Refining a minibinder against a Planctomycetota mannosyltransferase

A surface rich in alanine, proline and valine poses a chemical problem: such small side chains give a binder little to grip, and any charged neighbors that get covered still need partners or water. The site on this target, an undecaprenyl-phosphate mannosyltransferase from Planctomycetota, was of that kind. All structures and binding effects described here were computed with a model, not measured.

Target sequence: MDPQTDASWNPRTLVALATYNERENLPSLIEAIEAALPLADVLVVDDNSPDGTGAWCDKHADGDPRLAVLHRAGKLGLGSATLAAFSYAAQHAYDVVCTMDADWSHPPERLPVLVASLAGADVAVGSRYAAGGGIDGWPLRRRVSSWLLNFFAVRALRLPVKDCSGAFRAYRMRTLQGLEEHPLQATGYAYLEEILWRLKRRGARIVESPFTFTDRRAGASKLNVREALAAVGLLLRLGSAEWLGVGRGRL

Starting binder, 67 residues: MRPEEFLRELEENGAEIVLYFEFDFGDWEELYVTFRYPDEPKIYAALFVTFKDGGYKILGHYSYEKR

Structure prediction before any mutation:
């Protein structure tokens, strides 16, 4: 007897955008996301943007039942925005949550492929460094330094991916269940790496999907040296737990 | 069924292509296509991988209905 070939993978999907001052990018980006995933909903997490991002979202949501807006009092950080999106997805019974930056650096056309990958995996990571991936709009020095930092994190945490620092991902909500029982140690940078590390330690199947990252921002990097050193310190602390086996019982 | 044969069959059966995303990764290509038939609420999707040597595989197909 032939195996069944009509098994459907049709998860209820949320695409979450953490935003601050993205008024110019959001209208076209939301339209592109909704076109790429016709049945997905979009959540905008707005940290009280002074440029009218939140007000625009409120007005647009009146005419678009697929769009929801979560307003927060101020800049509370990308890690907390991501966790807020996870909580929202859980409360509204989504099967999948996708995350991405709101600046057009992540191509919406790859979203369906990320979601499709979850039929056989728990986390799908959009990857700049997997075969077929790439980066447009960075000078060579920046690409090399980013790669080196990413490689360090991958090795320190024994992550099963080539790109652990990117925000372009899809998660099965069942895999995120219970993640909040232990607060993330990251307060800024390295929260994306910590999420993957925790999920890997819980047995998640993590796969990569290549994409080309496009830098659409014109400004200089906002690298804060103090935050960068804190991120390295955190990665070393988590890495020592990984390599020495400490903390395995904290599931 | 090969991607080009599949697309031809869609056209012959009167299916409307809704989304058509092609990706070129050098050593392979990916095609994500969604389509629907007249008088049906369901939208169907297929994801193909095609290799340089002419080989292909289907990574997934599924259906959903517009809300």
């Amino acid at each position: 007897m032939d195996p069944q070939t009509d098994a459907s993978w049709n998860p209820r999907t949320l695409v979450a955008l953490a935003t601050y001052n993205e008024r110019e990018n959001l209208p076209s980006l939301i339209e592109a996301i909704e076109a790429a995933l016709p049945l997905a909903d979009v959540l905008v997490v707005d940290d009280n943007s002074p440029d009218g991002t939140g007000a625009w979202c409120d007005k647009h949501a009146d005419g678009d039942p697929r769009l929801a807006v979560l307003h927060r009092a101020g800049k509370l950080g990308l890690g907390s925005a991501t966790l807020a999106a996870f909580s929202y997805a859980a409360q509204h019974a989504y099967d999948v949550v996708c995350t991405m930056d709101a600046d057009w650096s992540h191509p919406p056309e790859r979203l369906p492929v990320l979601v499709a990958s979850l039929a056989g995996a728990d986390v799908a990571v959009g990857s700049r460094y997997a075969a077929g991936g790439g980066i447009d709009g960075w000078p060579l020095r920046r690409r090399v330094s980013s790669w080196l930092l990413n490689f360090f994190a991958v090795r320190a945490l024994r992550l099963p991916v080539k790109d652990c620092s990117g925000a372009f991902r899809a998660y099965r909500m069942r895999t995120l269940q219970g993640l909040e029982e232990h607060p993330l140690q990251a307060t800024g940078y390295a929260y994306l790496e910590e999420i993957l590390w925790r999920l890997k330690r819980r047995g998640a199947r993590i796969v990569e999907s290549p994409f080309t990252f496009t830098d659409r921002r014109a400004g200089a990097s906002k690298l804060n040296v103090r935050e960068a050193l804190a991120a390295v310190g955190l990665l070393l602390r988590l890495g020592s737990a990984e390599w020495l086996g400490v903390g395995r019982g904290r599931l | 069924m090969r991607p080009e044969e599949f697309l031809r069959e869609l056209e012959e059966n009167g299916a409307e292509i809704v989304l058509y995303f092609e990706f070129d990764f050098g050593d392979w290509e990916e095609l994500y296509v969604t389509f629907r038939y007249p008088d049906e609420p369901k939208i169907y999707a297929a994801l193909f991988v095609t290799f340089k040597d002419g080989g292909y595989k289907i990574l997934g197909h599924y259906s959903y209905e517009k809300r």

The binder began with its four-stranded sheet against the target's helices and loops. Its Phe21, Phe23, Phe25 and Tyr32 lay along target residues 109 to 112, and its Glu30 and Arg67 formed salt bridges with target Arg110 and Asp41. Each step was built on and compared with the working design, the best up to that point.

The first step put valine in place of Phe23 and tryptophan in place of Phe25, and was predicted to be severely damaging. Phe23, on the first strand, had rested on target Glu109 and Arg110, while Phe25, in the next loop, had met target Arg110, Gly132 and Pro210. The variant had no reliable placement. Shrinking one ring and enlarging the other may have spoiled the fit, and both were discarded.

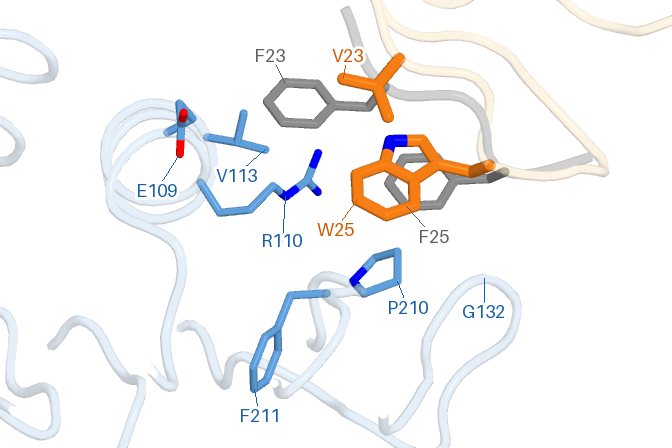
Valine at 23 and tryptophan at 25, overlaid on the earlier pose near target Glu109, Arg110, Gly132 and Pro210, with old side chains gray, new ones orange and target residues blue. These views use one predicted model apiece and draw its polar contacts as dashes; the description keeps to bonds found in a majority of the models.

Serine in place of Arg2, tryptophan in place of Phe23 and asparagine in place of Glu40 were together computed to be favorable. Loop positions 2 and 40 made no lasting target contact before or after. Trp23 kept target Glu109 and Arg110 and also reached Val113, although binder Tyr62 left target Trp9. The broader ring is a plausible cause, but was not tested alone. All three entered the working design.

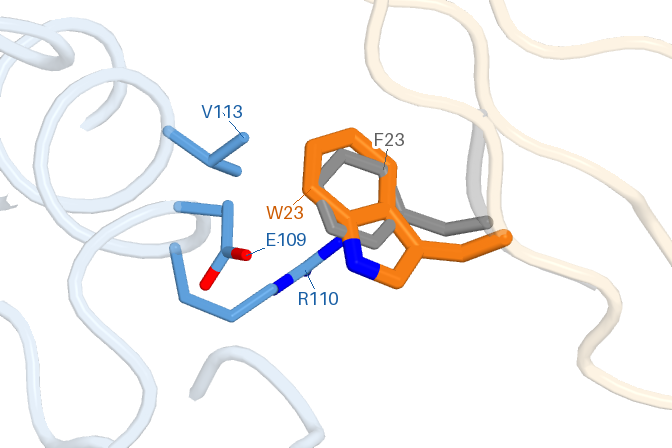
Tryptophan in place of Phe23, with target Glu109, Arg110 and Val113.

Next came leucine in place of Tyr32, leucine in place of Lys42 and tyrosine in place of His61, a combination computed to be unfavorable. Leu32, on the second strand, still touched target Pro112, and loop position 42 stayed clear. On the fourth strand, Tyr61 extended histidine's contact with target Met1 to Pro3, Asp6 and Ala7. Binder Phe6 and Phe21, however, lost target Met1 and Ala36, respectively. No single cause could be identified, and the set was dropped.

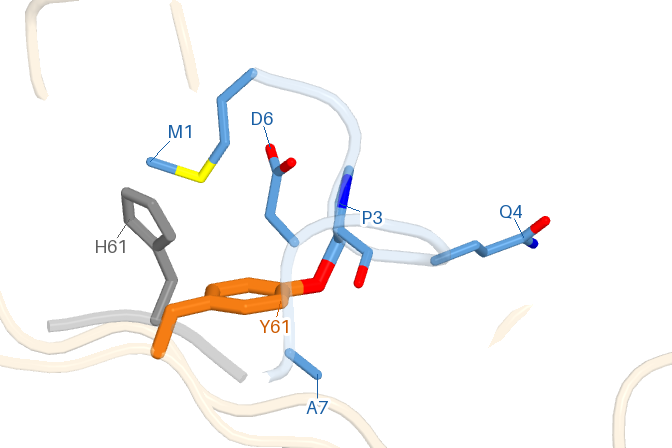
Tyrosine in place of His61, with target Met1, Pro3, Asp6 and Ala7.

Serine in place of Glu9, valine in place of Tyr32 and glutamine in place of Tyr44 also gave an unfavorable prediction. Position 9, in the binder's helix, stayed off the target, and Val32 retained target Pro112. Gln44, on the third strand, gave up tyrosine's contact with target Pro3, while binder Phe21 again lost target Ala36. Reduced nonpolar burial may explain why this variant fell behind.

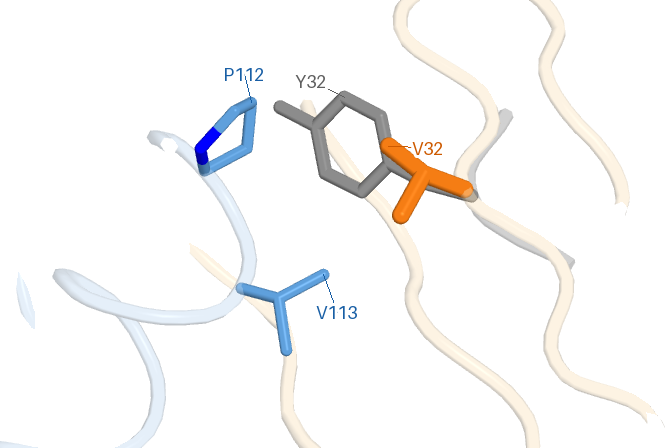
Valine in place of Tyr32, with target Pro112 and Val113.

Pairing isoleucine in place of Phe6 with tyrosine in place of His61 was predicted to be advantageous. Ile6, in the helix, preserved the contact with target Met1, which binder Leu10 now joined. Tyr61 moved from Met1 to target Pro3 and Thr5, hydrogen bonding to the Pro3 backbone. Tyrosine offers both a flat face and a hydroxyl, which could suit this exposed terminal stretch, though the credit belongs to the pair. Both were kept.

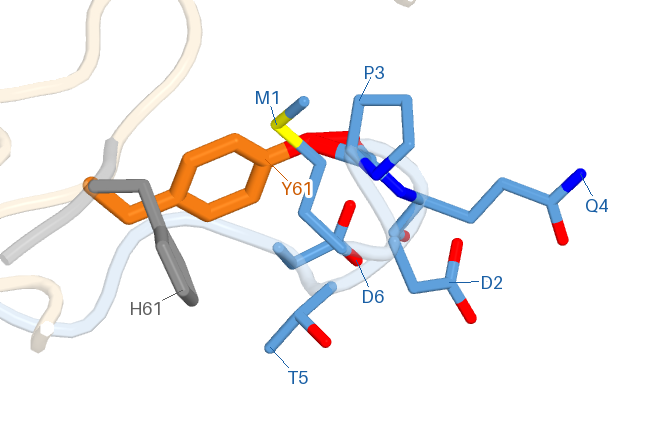
Tyrosine in place of His61, with target Met1, Pro3 and Thr5.

Methionine in place of Leu10, alanine in place of Leu19 and histidine in place of Tyr61 were predicted to be strongly damaging. Met10 lost target Met1, and Ala19, on the first strand, lost leucine's faint contact with target Ala35 and Ala36. His61 lacked the hydrogen bond and only grazed target Pro3, Ala7 and Trp9. These losses may have added up, and none of the substitutions was retained.

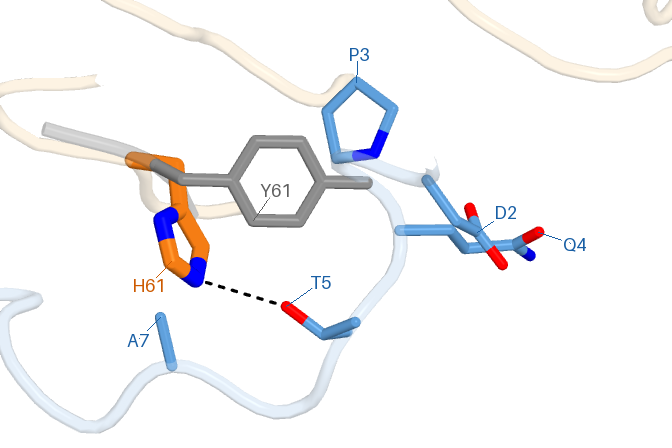
Histidine in place of Tyr61, with target Pro3, Thr5 and Ala7.

Leucine in place of Tyr32, now on its own, was computed to be strongly favorable. Tyrosine had touched target Pro112, whereas leucine touched Val113 too. Binder Phe21 gained target Pro112, binder Leu19 gained target Pro38, and binder Tyr61 shifted from target Pro3 to Trp9. A compact nonpolar side chain probably let the sheet settle better against this helix. Leu32 joined the working design. Its earlier appearance in an unfavorable set shows how companions or background can hide a useful substitution.

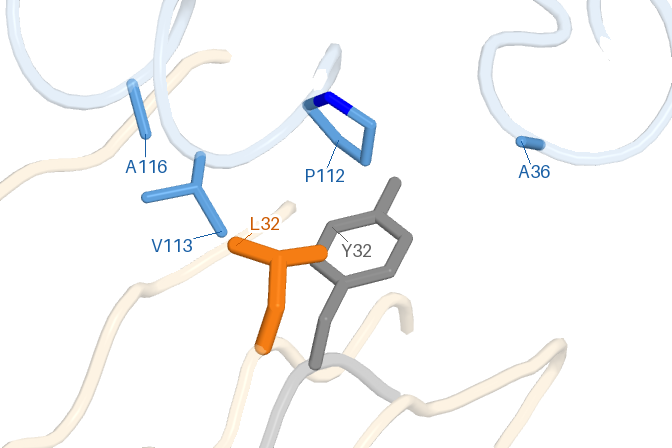
Leucine in place of Tyr32, with target Ala36, Pro112, Val113 and Ala116.

The prediction for phenylalanine in place of Thr34 was strongly unfavorable. This second-strand threonine had made no lasting contact. The ring reached target Ala36 and Pro38, but the binder shifted, pulling its Leu19 off target Pro38 and its Phe21 off target Ala36 and Pro112. The added bulk seems to have displaced existing packing, so threonine stayed.

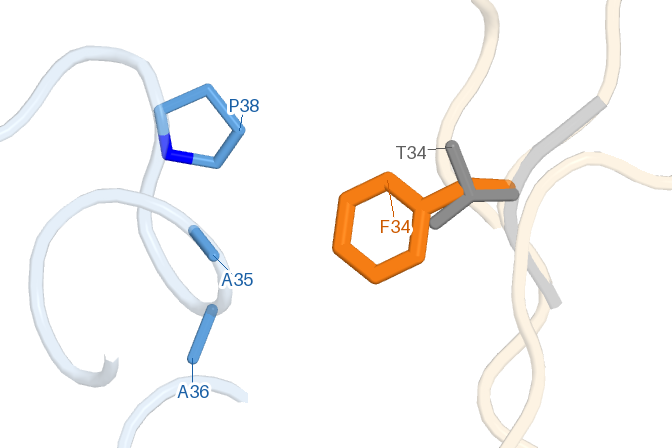
Phenylalanine in place of Thr34 near target Ala35, Ala36 and Pro38, with the old binder overlaid on the new pose.

Leucine in place of Lys42, tested singly, was predicted to be tolerated. Lysine had brushed target Ala7, and leucine brushed Ala7 and Asn10, probably too lightly for its hydrophobicity to matter. The working design was unchanged.

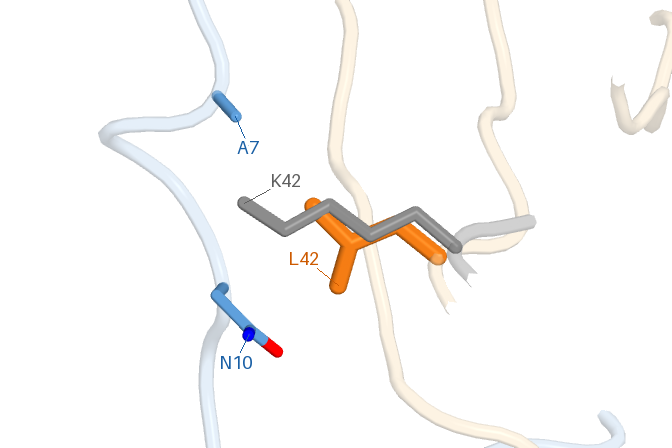
Leucine in place of Lys42, with target Ala7 and Asn10.

Lysine in place of Glu9 made no clear computed difference and was not adopted. Neither side chain held a target contact, which is consistent with a charge reversal having so little effect.

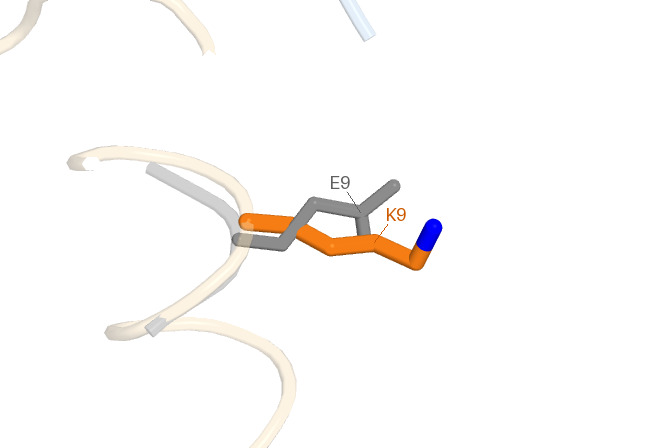
Lysine in place of Glu9, with no target residue close enough to be drawn.

Isoleucine in place of Thr50 was computed to be neutral. This third-strand position stayed clear of the target in both forms, so the extra nonpolar surface had no partner there. Threonine remained.

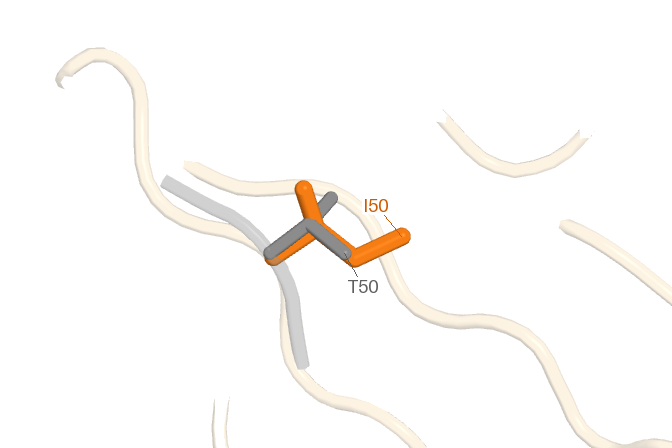
Isoleucine in place of Thr50, with no target residue near enough to show.

Lysine in place of Phe21 with histidine in place of Tyr61 was predicted to be tolerated. Phe21 had covered target Ala36, Glu109 and Pro112, while lysine merely skimmed Glu109. His61 traded target Trp9 for Asp6, keeping Ala119 and a backbone-to-backbone hydrogen bond with Ala116, a bond that needs no particular side chain. The contacts do not explain why losing the Phe21 packing cost so little. Neither substitution was carried forward.

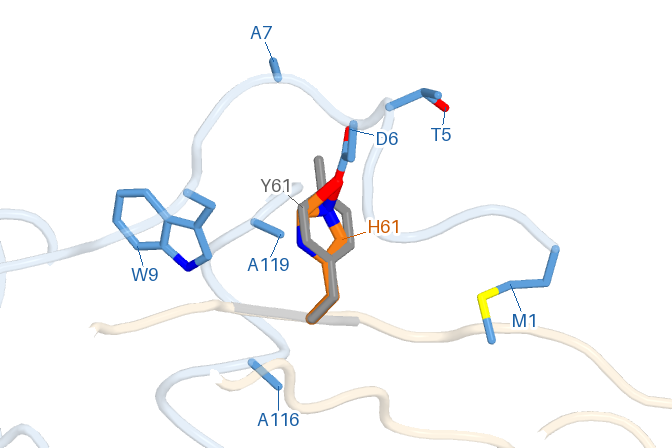
Histidine in place of Tyr61, with target Asp6, Trp9, Ala116 and Ala119.

Phenylalanine in place of Thr34, this time with valine in place of Ala45, was computed to be unfavorable. Position 45, on the third strand, touched no target residue either way. Phe34 took up target Pro38 and Pro112, just as binder Leu19 and Phe21 lost them. The ring again appeared to compete with its neighbors, and the pair was rejected.

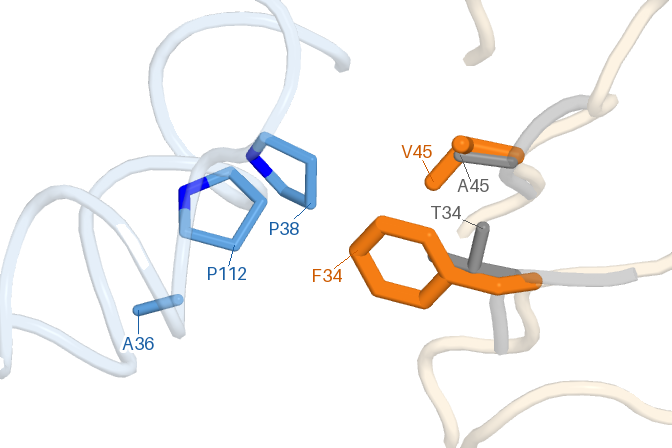
Phenylalanine at 34 and valine at 45, with target Ala36, Pro38 and Pro112.

Methionine in place of Phe35 was predicted to be severely damaging. The second-strand ring had lain against target Met1, whereas methionine met Pro3. The binder moved, and its Leu19 and Phe21 lost their hold on target Pro38, Ala36 and Pro112. The rigid ring may have helped set the pose, and it was retained.

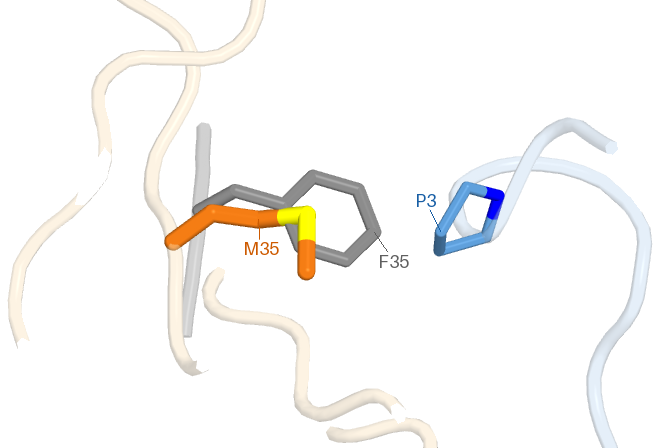
Methionine in place of Phe35 beside target Pro3, with the old binder overlaid on the new pose.

Asparagine in place of Leu19 and histidine in place of Trp28 produced an unfavorable prediction. Asn19 lost target Pro38, and His28, in a loop, hardly reached the target Ala131 that tryptophan had covered. Binder Phe21 also lost packing. Smaller, more polar side chains probably suited these nonpolar spots less well, and both were dropped.

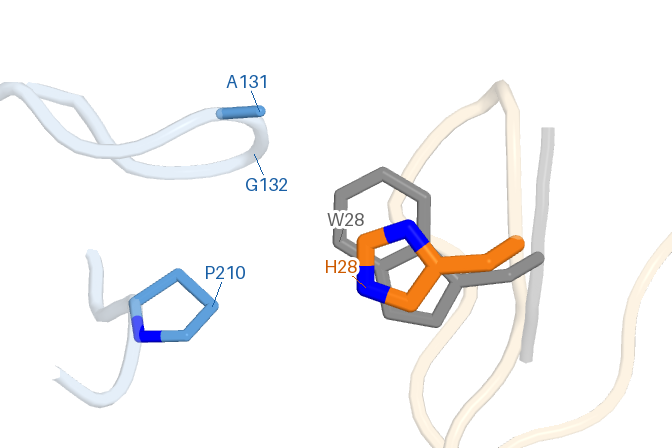
Histidine in place of Trp28, with target Ala131, Gly132 and Pro210.

Tyrosine in place of Glu30 was computed to be strongly unfavorable. The second-strand glutamate had paired with target Arg110, and the variant could not be placed with confidence. Lost charge pairing, added bulk or both could be responsible. Glutamate stayed.

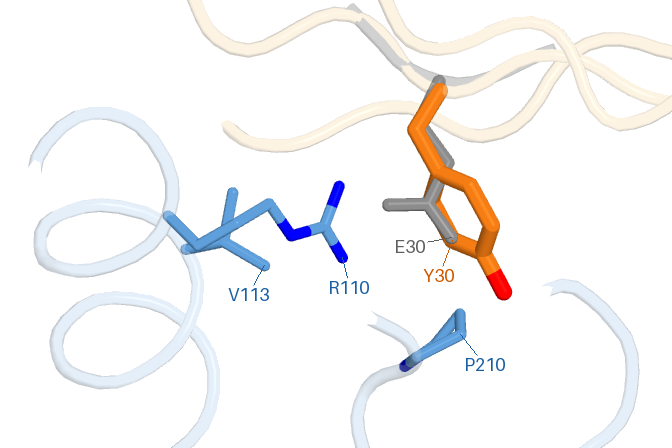
Tyrosine in place of Glu30, overlaid on the earlier pose near target Arg110, Val113 and Pro210.

Tyrosine in place of Phe21 plus threonine in place of Tyr64 was predicted to be very damaging. Tyr21 kept target Glu109 but lost Ala36 and Pro112. Thr64, on the fourth strand, still touched target Pro38 and Leu39, presumably with less surface. Since lysine at 21 had lost similar contacts in a tolerated pair, suspicion falls partly on position 64. Neither substitution was kept.

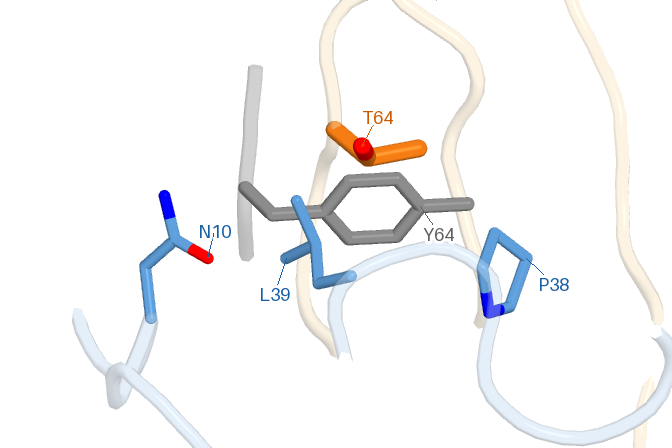
Threonine in place of Tyr64, with target Asn10, Pro38 and Leu39.

Glutamine in place of Phe25, valine in place of Phe35 and valine in place of Tyr62 were together computed to be strongly unfavorable. Phe25 had covered target Gly132 and Pro210, and Phe35 had met target Met1. Tyr62, on the fourth strand, had nestled among target Trp9, Leu39, Pro112, Val115 and Ala116. No dependable pose emerged, probably because so much aromatic packing went at once, and the set was discarded.

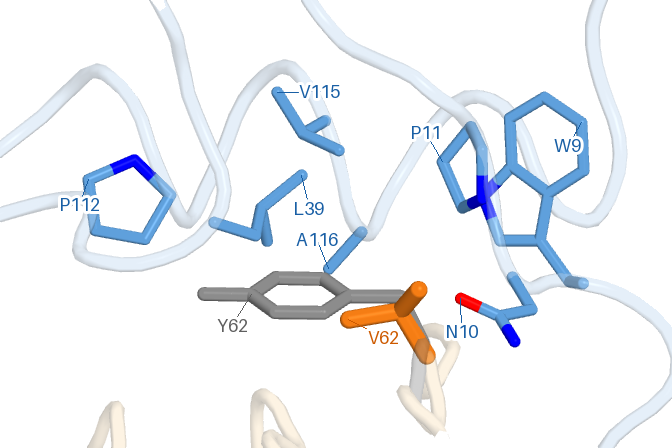
Valine in place of Tyr62, overlaid on the earlier pose near target Trp9, Leu39, Pro112, Val115 and Ala116.

The best design overall came from the single leucine substitution at 32, and carried Ser2, Ile6, Trp23, Leu32, Asn40 and Tyr61. Its interface was confidently modelled, and its predicted binding was far better than at the start.

Final binder: MSPEEILRELEENGAEIVLYFEWDFGDWEELLVTFRYPDNPKIYAALFVTFKDGGYKILGYYSYEKR

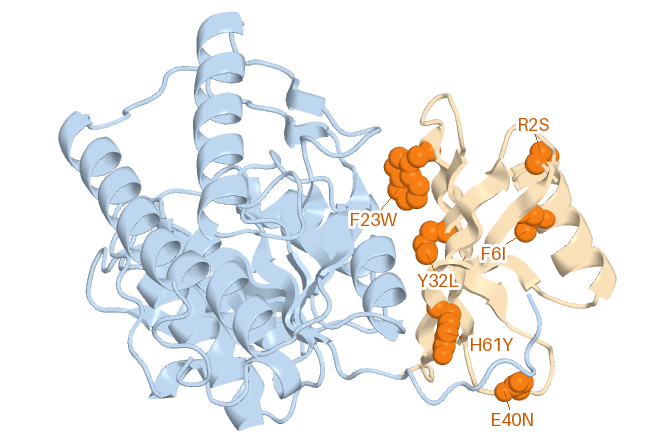
The whole final complex, with the target pale blue, the binder pale orange and side chains that differ from the start as orange spheres.

For this target, the predictions favor leucine at binder position 32 against target Pro112 and Val113, an acid at 30 facing target Arg110, and phenylalanine at 35 by target Met1. Each has support from a single substitution. Evidence from combined substitutions favors large aromatics at binder positions 23, 25, 28, 62 and 64, and leucine at 19. Positions 21 and 61 appeared more forgiving, and changes at 9, 42 and 50 offered no predicted gain. The predictions argue against a bulky ring at 34, removing the acid at 30, and stripping several aromatics from the interface together.